Biochemist: The site on this phosphotransferase family protein from Priestia megaterium mixes greasy side chains with charged groups and exposed loop backbone. How does a nanobody satisfy them all?

The target sequence is: MGRLLAGIHDAKCPEQLVSEHPWIHRTLQEAQYNLTHYQVDGNQQLLKQLQKQNMICRKEVLIHGDYTIDNVLVHDGRITAVIDWSGGTCGDARYDMALAVRFEGGIFTGKERAAFFKGYGKQISQHEFCYFAEGLYEFF

The starting nanobody is: DVQLQESGGGLVQAGGSLRLSCAASGSIDSYIMIGWWRQAPGKEREFVARIFLGPSTKLADSVKGRFTISIDSAENTLALQMNRLKPEDTAVYYCFAVDDDLYWGQGTQVTVSS

Predicted structure:
């Protein structure tokens, strides 16, 4: 999964998906919209806390937007497809990375996660993981 | 540096209760996440419960309805109330906290006899 995701993030982001507004700010607005209009796992108090965290904007790349193990198809130990691109946009690579290693418990540990980051070529912090995988994702 | 110290472990009969505490060296309200993992003999460490950004709690499916996680801001402690204990709950219980990094406590043994 890690090498494949690095390849996705190295691809040129289509101009139709580029926005003047930073991805994190747009995504927090979408989280508020979803909280108001749909059934989501997050709540208003959590969203206020995420807004307070002042997550620093990073260079935007093409992201999948829901890069979880459920959206990666495997046959005979090989990845054959990545599905459910409905959230694809120009955005923060850390979001895809956090979702890729998302596991019960709210922290990332273990050999499988180390192997993912080795394949990807970069790592995220535990704080970044918590923010994206345990926080922001609760609204999507 | 964050230092975490667990207490409250011990031996209890099945169906009984225990309350674990975790004392933190820094302000417990300042961590983005704090919680509990456990490790049974011969098994990998597994998630039990955590509090994220204060309002968001999550428990493992195996302990939902039996365990409760809470923060006591006045005592600067994290608590795990464990009710209706089963032999399968026997493990070393570790407190963890996240600020920029992940920190673990030393662990406290919980043994549930049948």
């Amino acid at each position: 999964m890690g090498r494949l995701l690095a390849g996705i993030h190295d691809a040129k982001c289509p101009e139709q998906l580029v926005s003047e507004h930073p991805w994190i700010h747009r995504t927090l607005q979408e989280a508020q919209y979803n909280l108001t209009h749909y059934q989501v796992d997050g709540n208003q108090q959590l969203l206020k806390q995420l807004q307070k965290q002042n997550m620093i904007c990073r260079k935007e790349v093409l992201i999948h937007g829901d890069y979880t193990i459920d959206n990666v198809l495997v046959h005979d130990g090989r990845i054959t497809a990545v599905i459910d691109w409905s959230g694809g946009t120009c955005g923060d690579a850390r979001y895809d990375m956090a979702l890729a290693v998302r596991f019960e418990g709210g922290i990332f540990t273990g050999k499988e996660r180390a192997a993912f980051f080795k394949g990807y070529g970069k790592q995220i912090s535990q704080h970044e993981f918590c923010y994206f995988a345990e926080g922001l994702y609760e609204f999507f | 540096d964050v230092q975490l110290q667990e207490s409250g472990g011990g031996l209890v009969q099945a169906g009984g209760s225990l309350r674990l505490s975790c004392a933190a060296s820094g302000s417990i309200d300042s961590y983005i996440m704090i919680g509990w993992w456990r490790q049974a003999p011969g098994k990998e460490r597994e998630f039990v419960a955590r509090i994220f950004l204060g309002p968001s709690t999550k428990l493992a499916d195996s302990v939902k309805g039996r365990f409760t996680i809470s923060i006591d801001s006045a005592e600067n402690t994290l608590a795990l109330q464990m009710n209706r204990l089963k032999p399968e709950d026997t493990a070393v219980y570790y407190c963890f906290a996240v600020d920029d990094d992940l920190y673990w406590g030393q662990g406290t043994q919980v043994t549930v006899s049948s």

Structural biologist: Every structure and binding effect here is computed, not measured. Numbering runs sequentially along each chain, without an antibody scheme.

Biochemist: Binder Ser56, in CDR2, has no steady partner. Assume Ser56→Tyr is introduced. Is binding predicted to drop?

Structural biologist: No, it's predicted to stay level, so serine stays. Tyrosine meets target Asn43 and Leu46 and hydrogen-bonds to Glu138 and the Asp41 backbone, perhaps only repaying the cost of displacing water.

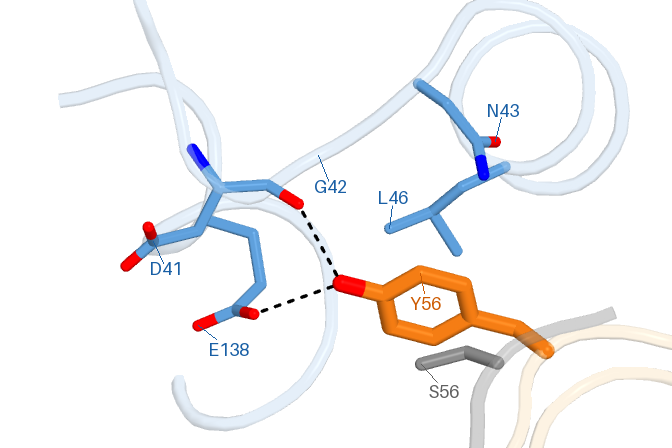
Ser56→Tyr, old side chain gray and new orange, with target Asp41, Asn43, Leu46 and Glu138 in blue. Throughout, dashed lines are the polar contacts of just the one model drawn; the discussion ignores those that don't recur across predictions.

Biochemist: Asp99 in CDR3 grazes target His127. Does Asp99→Glu give better affinity?

Structural biologist: Yes, predicted affinity is better, and this becomes the working design. The longer glutamate still only grazes His127, so contacts don't explain the gain.

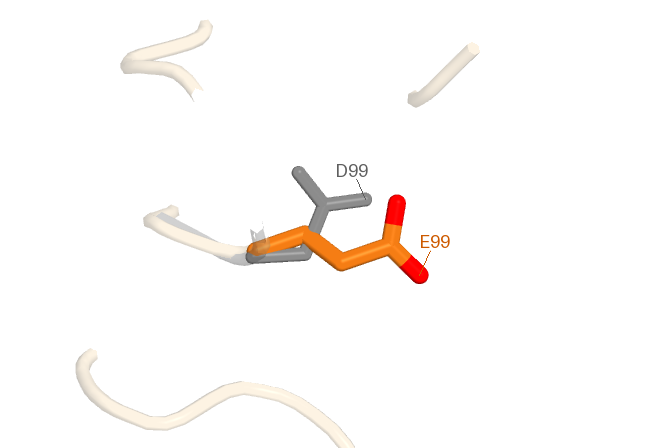
Asp99→Glu, with no target residue close enough to draw.

Biochemist: Pro55 in CDR2 rests on target Gln45 and Gln49. Is the Pro55→Val candidate predicted to bind more strongly?

Structural biologist: Yes, it appears to, and valine is kept. It adds target Leu46, while binder Trp37 gains a hydrogen bond to the target's Gly105 backbone. Losing proline's ring may let the loop settle better.

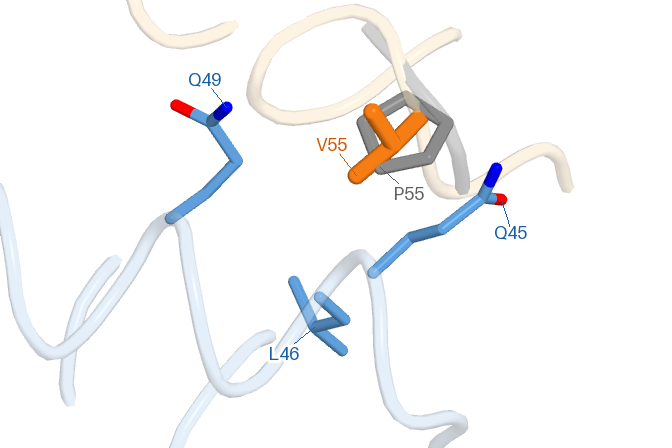
Pro55→Val beside target Gln45, Leu46 and Gln49.

Biochemist: Met33 in CDR1 touches target Gly106, Cys130 and Glu134. Phe52 in CDR2 covers target Leu46, Leu50, Cys130, Glu134 and Gly135, and Leu102 in CDR3 meets target Ile107 and Gln126. Do Met33→Tyr, Phe52→Met and Leu102→Asn together affect binding at all?

Structural biologist: Yes, they greatly weaken predicted binding. No reliable arrangement emerges, so contacts can't identify a culprit.

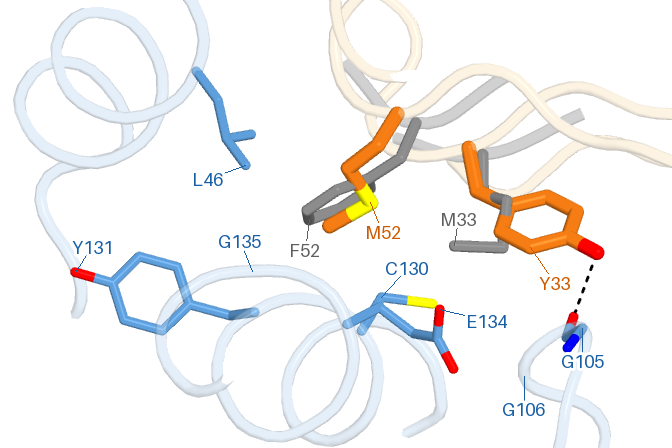
Phe52→Met and Met33→Tyr near target Leu46, Gly106, Cys130 and Glu134.

Biochemist: In CDR2, Arg50 forms a salt bridge with target Glu134, and Leu53 lies against target Gln49, Leu50 and Gln53. Assume Arg50→Thr, Phe52→Val and Leu53→Phe. Is binding predicted to drop?

Structural biologist: Yes, it's predicted to drop sharply. Phe53 adds target Leu46 and Tyr131, but Thr50 has no steady partner and Val52 hardly reaches the target. Losing the salt bridge and central packing probably outweighs the additions.

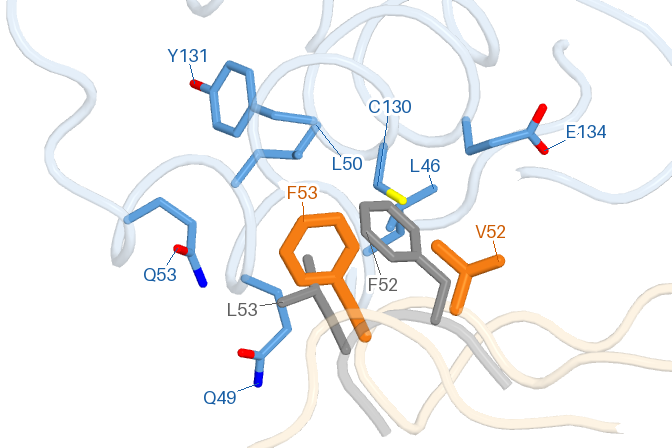
Leu53→Phe and Phe52→Val near target Leu46, Leu50, Tyr131 and Glu134.

Biochemist: Does Leu53→Ile alone, against that same target helix, give better affinity than the working design has?

Structural biologist: No, predicted affinity is far poorer, with no dependable model of the complex. Branching nearer the backbone may fit badly, suggesting that shape matters as well as greasiness.

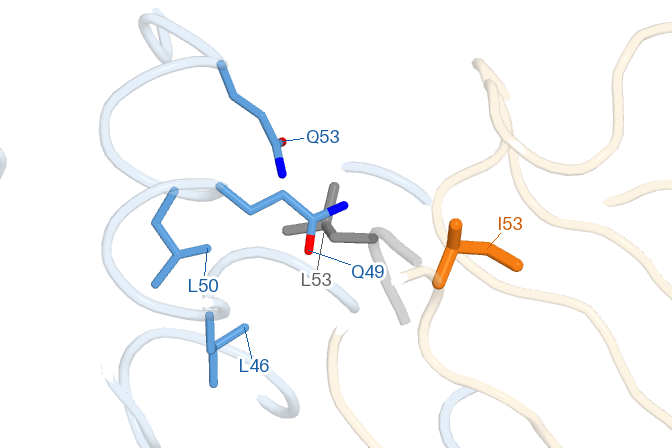
Leu53→Ile beside target Leu46, Gln49, Leu50 and Gln53.

Biochemist: Binder Ser56 now touches target Leu46, and framework Phe96 sits on target Ile107. Is a candidate with Leu53→Phe, Ser56→Arg and Phe96→Asn predicted to bind more strongly?

Structural biologist: No, it's predicted to bind far more weakly. Arg56 pairs with target Glu138, but Asn96 scarcely reaches Ile107 and binder Met33 loses its packing. A new salt bridge apparently can't offset the lost nonpolar contact.

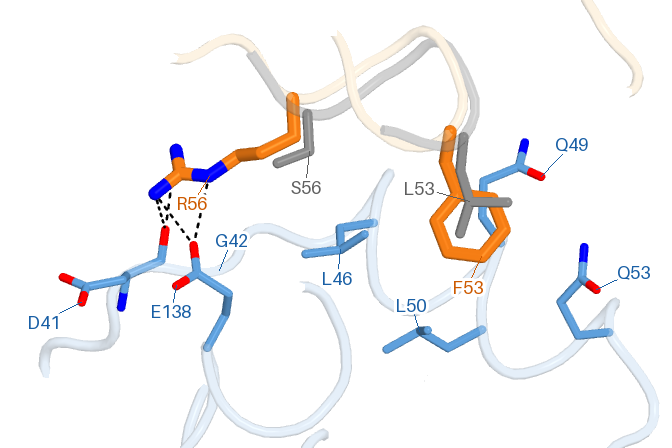
Leu53→Phe and Ser56→Arg near target Asp41, Leu46, Leu50 and Glu138.

Biochemist: Return to binder Met33, Glu99 and Leu102, beside target Cys130, His127 and Ile107 respectively. Do Met33→Asn, Glu99→Thr and Leu102→Gln do anything to binding?

Structural biologist: Yes, they weaken it severely in the prediction. Asn33 hydrogen-bonds to target Glu134 and the Gly106 backbone, and the other two keep their partners. However, binder Lys58 loses its salt bridge to target Glu138, and binder Asp100 its backbone bond to His127. Burying polar groups may cost more than it returns.

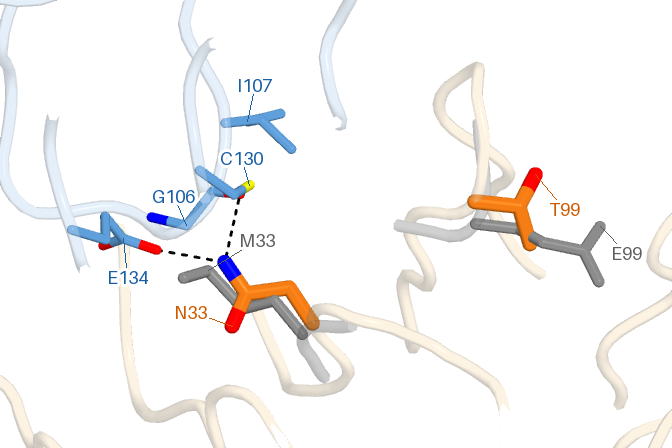
Met33→Asn and Glu99→Thr with target Gly106, Ile107, Cys130 and Glu134.

Biochemist: Suppose Ser56→Tyr returns, now that Val55 is present and the serine touches target Leu46. Is binding predicted to fall?

Structural biologist: No, it's predicted to hold steady, and serine stays. Tyrosine again bonds to target Asp41 and Glu138, but binder Val55 loses Leu46, so one contact may be traded for another.

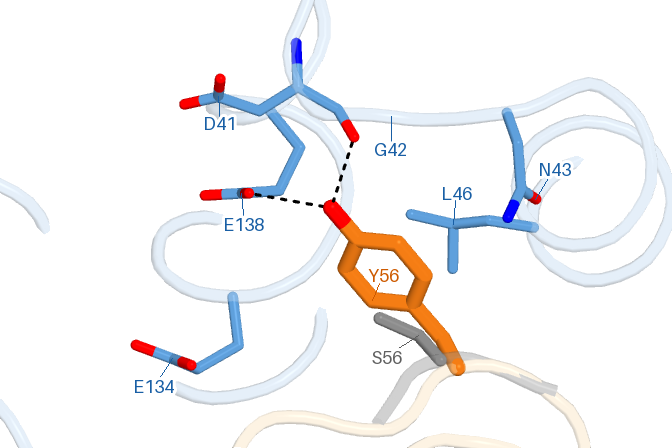
Ser56→Tyr among target Asp41, Gly42, Asn43, Leu46 and Glu138.

Biochemist: Lys58 in CDR2 pairs with target Glu134 and Glu138, near the target's like-charged Arg102. Does Lys58→Glu, with Met33→Trp and Val55→Thr at those packing positions, improve affinity?

Structural biologist: No, computed affinity is much poorer, and the binder's placement is uncertain. Glutamate could repel the acidic pair and tryptophan could crowd its neighbours, but neither is isolated.

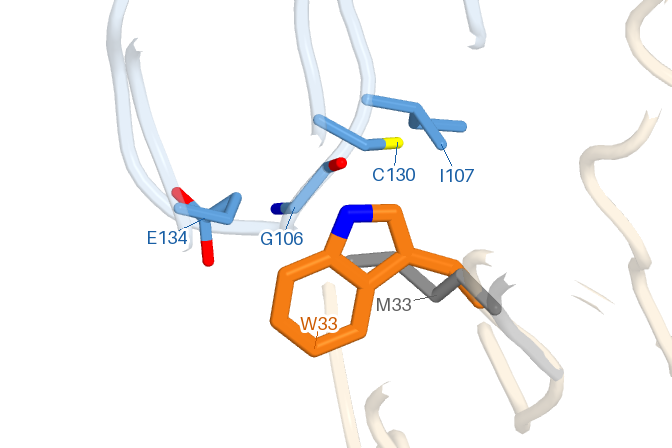
Met33→Trp, laid onto the earlier design's pose, with target Gly106, Ile107, Cys130 and Glu134.

Biochemist: Binder Leu53, Ser56 and Leu102 touch target Leu50, Leu46 and Ile107 respectively. Is the Leu53→Ala, Ser56→Lys and Leu102→Tyr candidate predicted to bind more strongly?

Structural biologist: No, modelled binding is far weaker, without a trustworthy structure. Alanine may leave a gap against the helix, though any of the three could contribute.

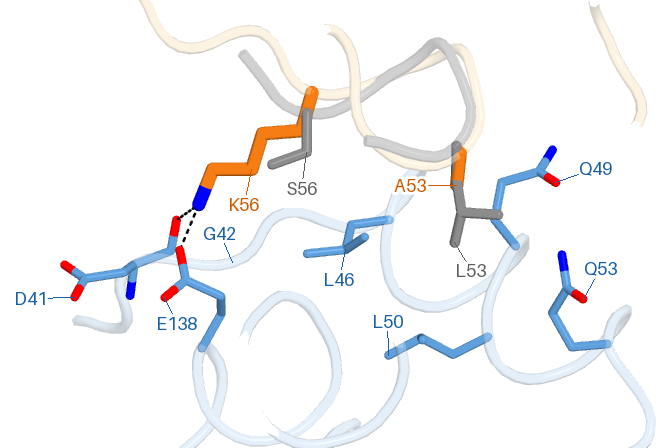
Leu53→Ala and Ser56→Lys near target Asp41, Leu46, Leu50 and Glu138.

Biochemist: Asp100 in CDR3 hydrogen-bonds to target His127, backbone to backbone. Does Asp100→Gln do anything?

Structural biologist: Not really, it's predicted to be neutral and isn't kept. Glutamine only brushes target Ser125, Gln126 and His127, suggesting that bond is dispensable.

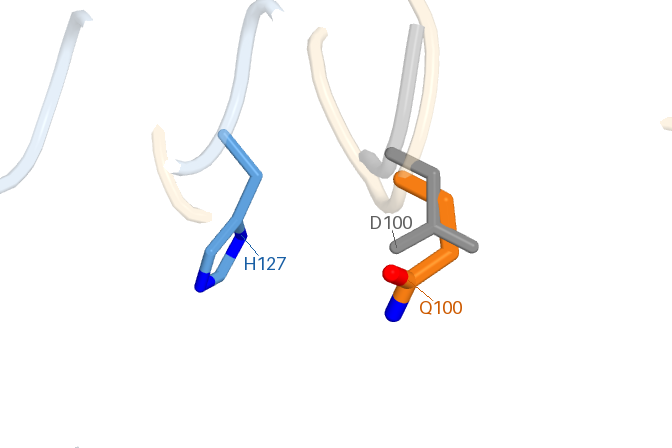
Asp100→Gln beside target His127.

Biochemist: Val98 in CDR3 leans on target Gln126 and Cys130. Assume Val98→Thr comes with Phe52→Leu and Asp100→Asn. Is binding predicted to drop?

Structural biologist: Yes, a drop is predicted. Leu52 retains only target Leu46 and Glu134, Thr98 loosens against its partners, and Asn100 bonds to the target's Gln126 backbone. Thinner packing around Cys130 is a plausible cause.

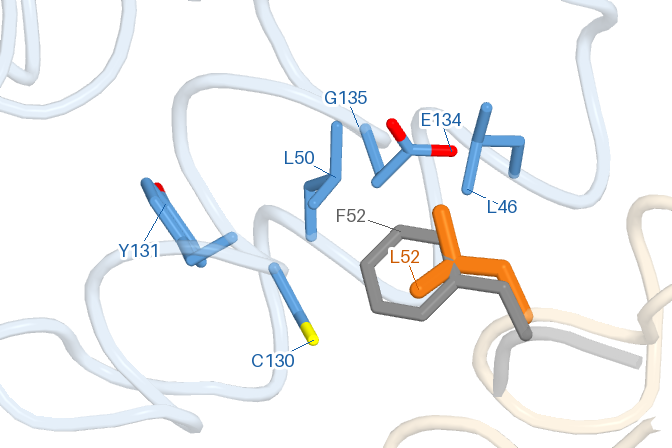
Phe52→Leu among target Leu46, Leu50, Cys130 and Glu134.

Biochemist: Binder Glu99 still skims target His127. Does the reversal, Glu99→Asp, give better affinity?

Structural biologist: No, predicted affinity is about equal, so glutamate stays. Asp99 gains a backbone hydrogen bond to His127 as binder Asp100 loses one. This tie casts doubt on glutamate's earlier advantage.

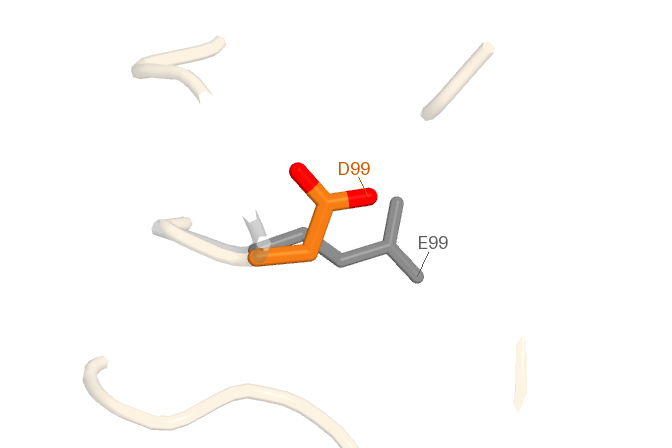
Glu99→Asp, with no target residue near enough to show.

Biochemist: Binder Lys58 bridges target Glu134 and Glu138. Is the Lys58→Arg candidate predicted to bind more strongly?

Structural biologist: No, it appears comparable, and lysine stays. Arginine keeps both bridges and remains near target Arg102, so either positive side chain seems to serve.

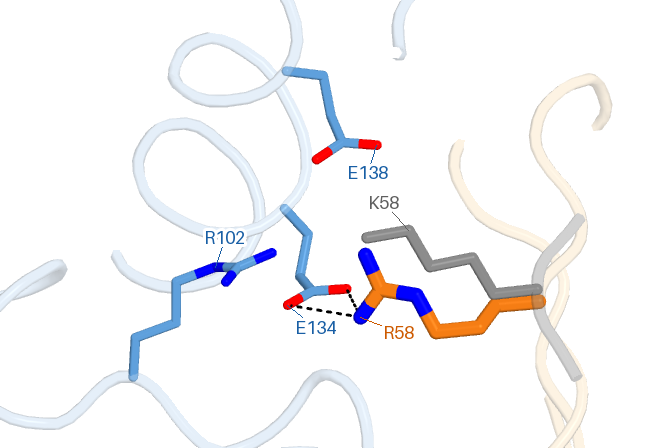
Lys58→Arg with target Arg102, Glu134 and Glu138.

Biochemist: Binder Met33 and Val98 share target Cys130, while binder Ser56 meets target Leu46. Do Met33→Leu, Ser56→Pro and Val98→Ile change binding?

Structural biologist: Yes, they're predicted to weaken it greatly, leaving no convincing complex. Proline might distort CDR2, or the reshaped side chains might clash near Cys130.

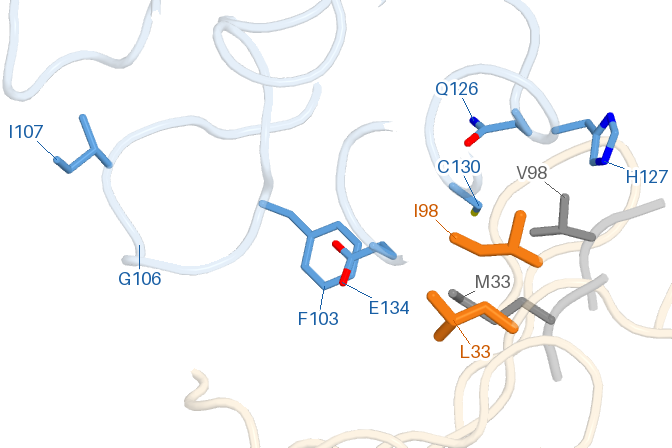
Met33→Leu and Val98→Ile near target Gly106, Gln126, Cys130 and Glu134.

Biochemist: Ile34 in CDR1 has no steady target contact, while binder Phe52 and Ser56 both touch target Leu46. Assume Ile34→Val, Phe52→Leu and Ser56→Tyr. Is binding predicted to drop?

Structural biologist: No, it's predicted to rise, and all three are kept. Val34 still lacks a partner, Leu52 meets target Leu46, Cys130 and Glu134, and Tyr56 bonds to target Glu138 and the Asp41 backbone. Tyrosine alone is neutral and Leu52 also appears in a weaker candidate, so the replacements may cooperate, but none earns separate credit.

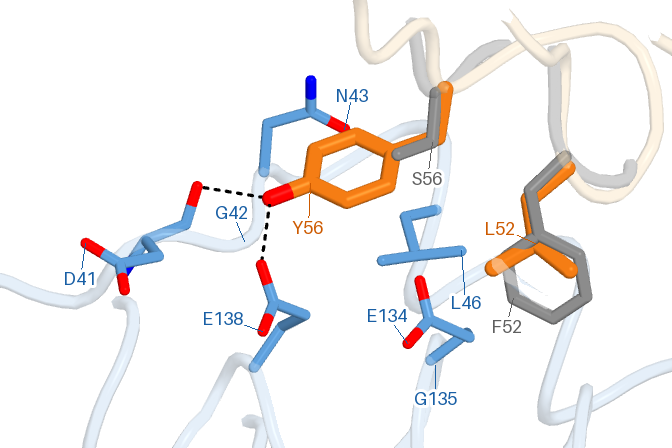
Phe52→Leu and Ser56→Tyr near target Asp41, Leu46, Glu134 and Glu138.

Biochemist: Which design comes out best overall?

Structural biologist: The one carrying Ile34→Val, Phe52→Leu, Pro55→Val, Ser56→Tyr and Asp99→Glu. It has a confidently modelled interface and is predicted to bind far better than the start.

Its sequence is: DVQLQESGGGLVQAGGSLRLSCAASGSIDSYIMVGWWRQAPGKEREFVARILLGVYTKLADSVKGRFTISIDSAENTLALQMNRLKPEDTAVYYCFAVEDDLYWGQGTQVTVSS

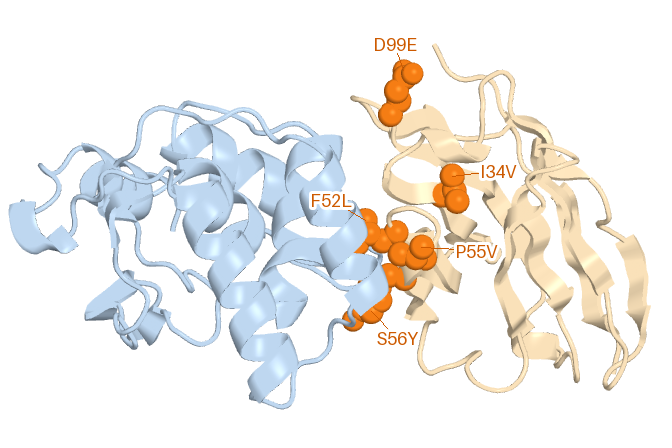
The whole final complex, target pale blue and binder pale orange, with side chains that differ from the start as orange spheres.

Biochemist: So what does this target want from a binder?

Structural biologist: The predictions favor closely fitted nonpolar side chains: binder Met33, Leu52 and Val98 around target Cys130, and binder Leu53 and Val55 along the helix bearing target Gln49. Binder Trp37, Phe47, Phe96, Leu102 and Trp104 cover the target loop from Glu104 to Ile107. They also favor positive charge at binder positions 50 and 58, near the target's glutamates, although only Arg50 keeps its salt bridge in the final model. Position 56 accommodates a hydrogen-bonding tyrosine, and positions 99 and 100 tolerate some variation.

They argue against isoleucine at 53. Less certainly, because those replacements come in groups, they disfavor replacing Met33, removing the positive charges, or putting polar side chains at 96, 98 and 102.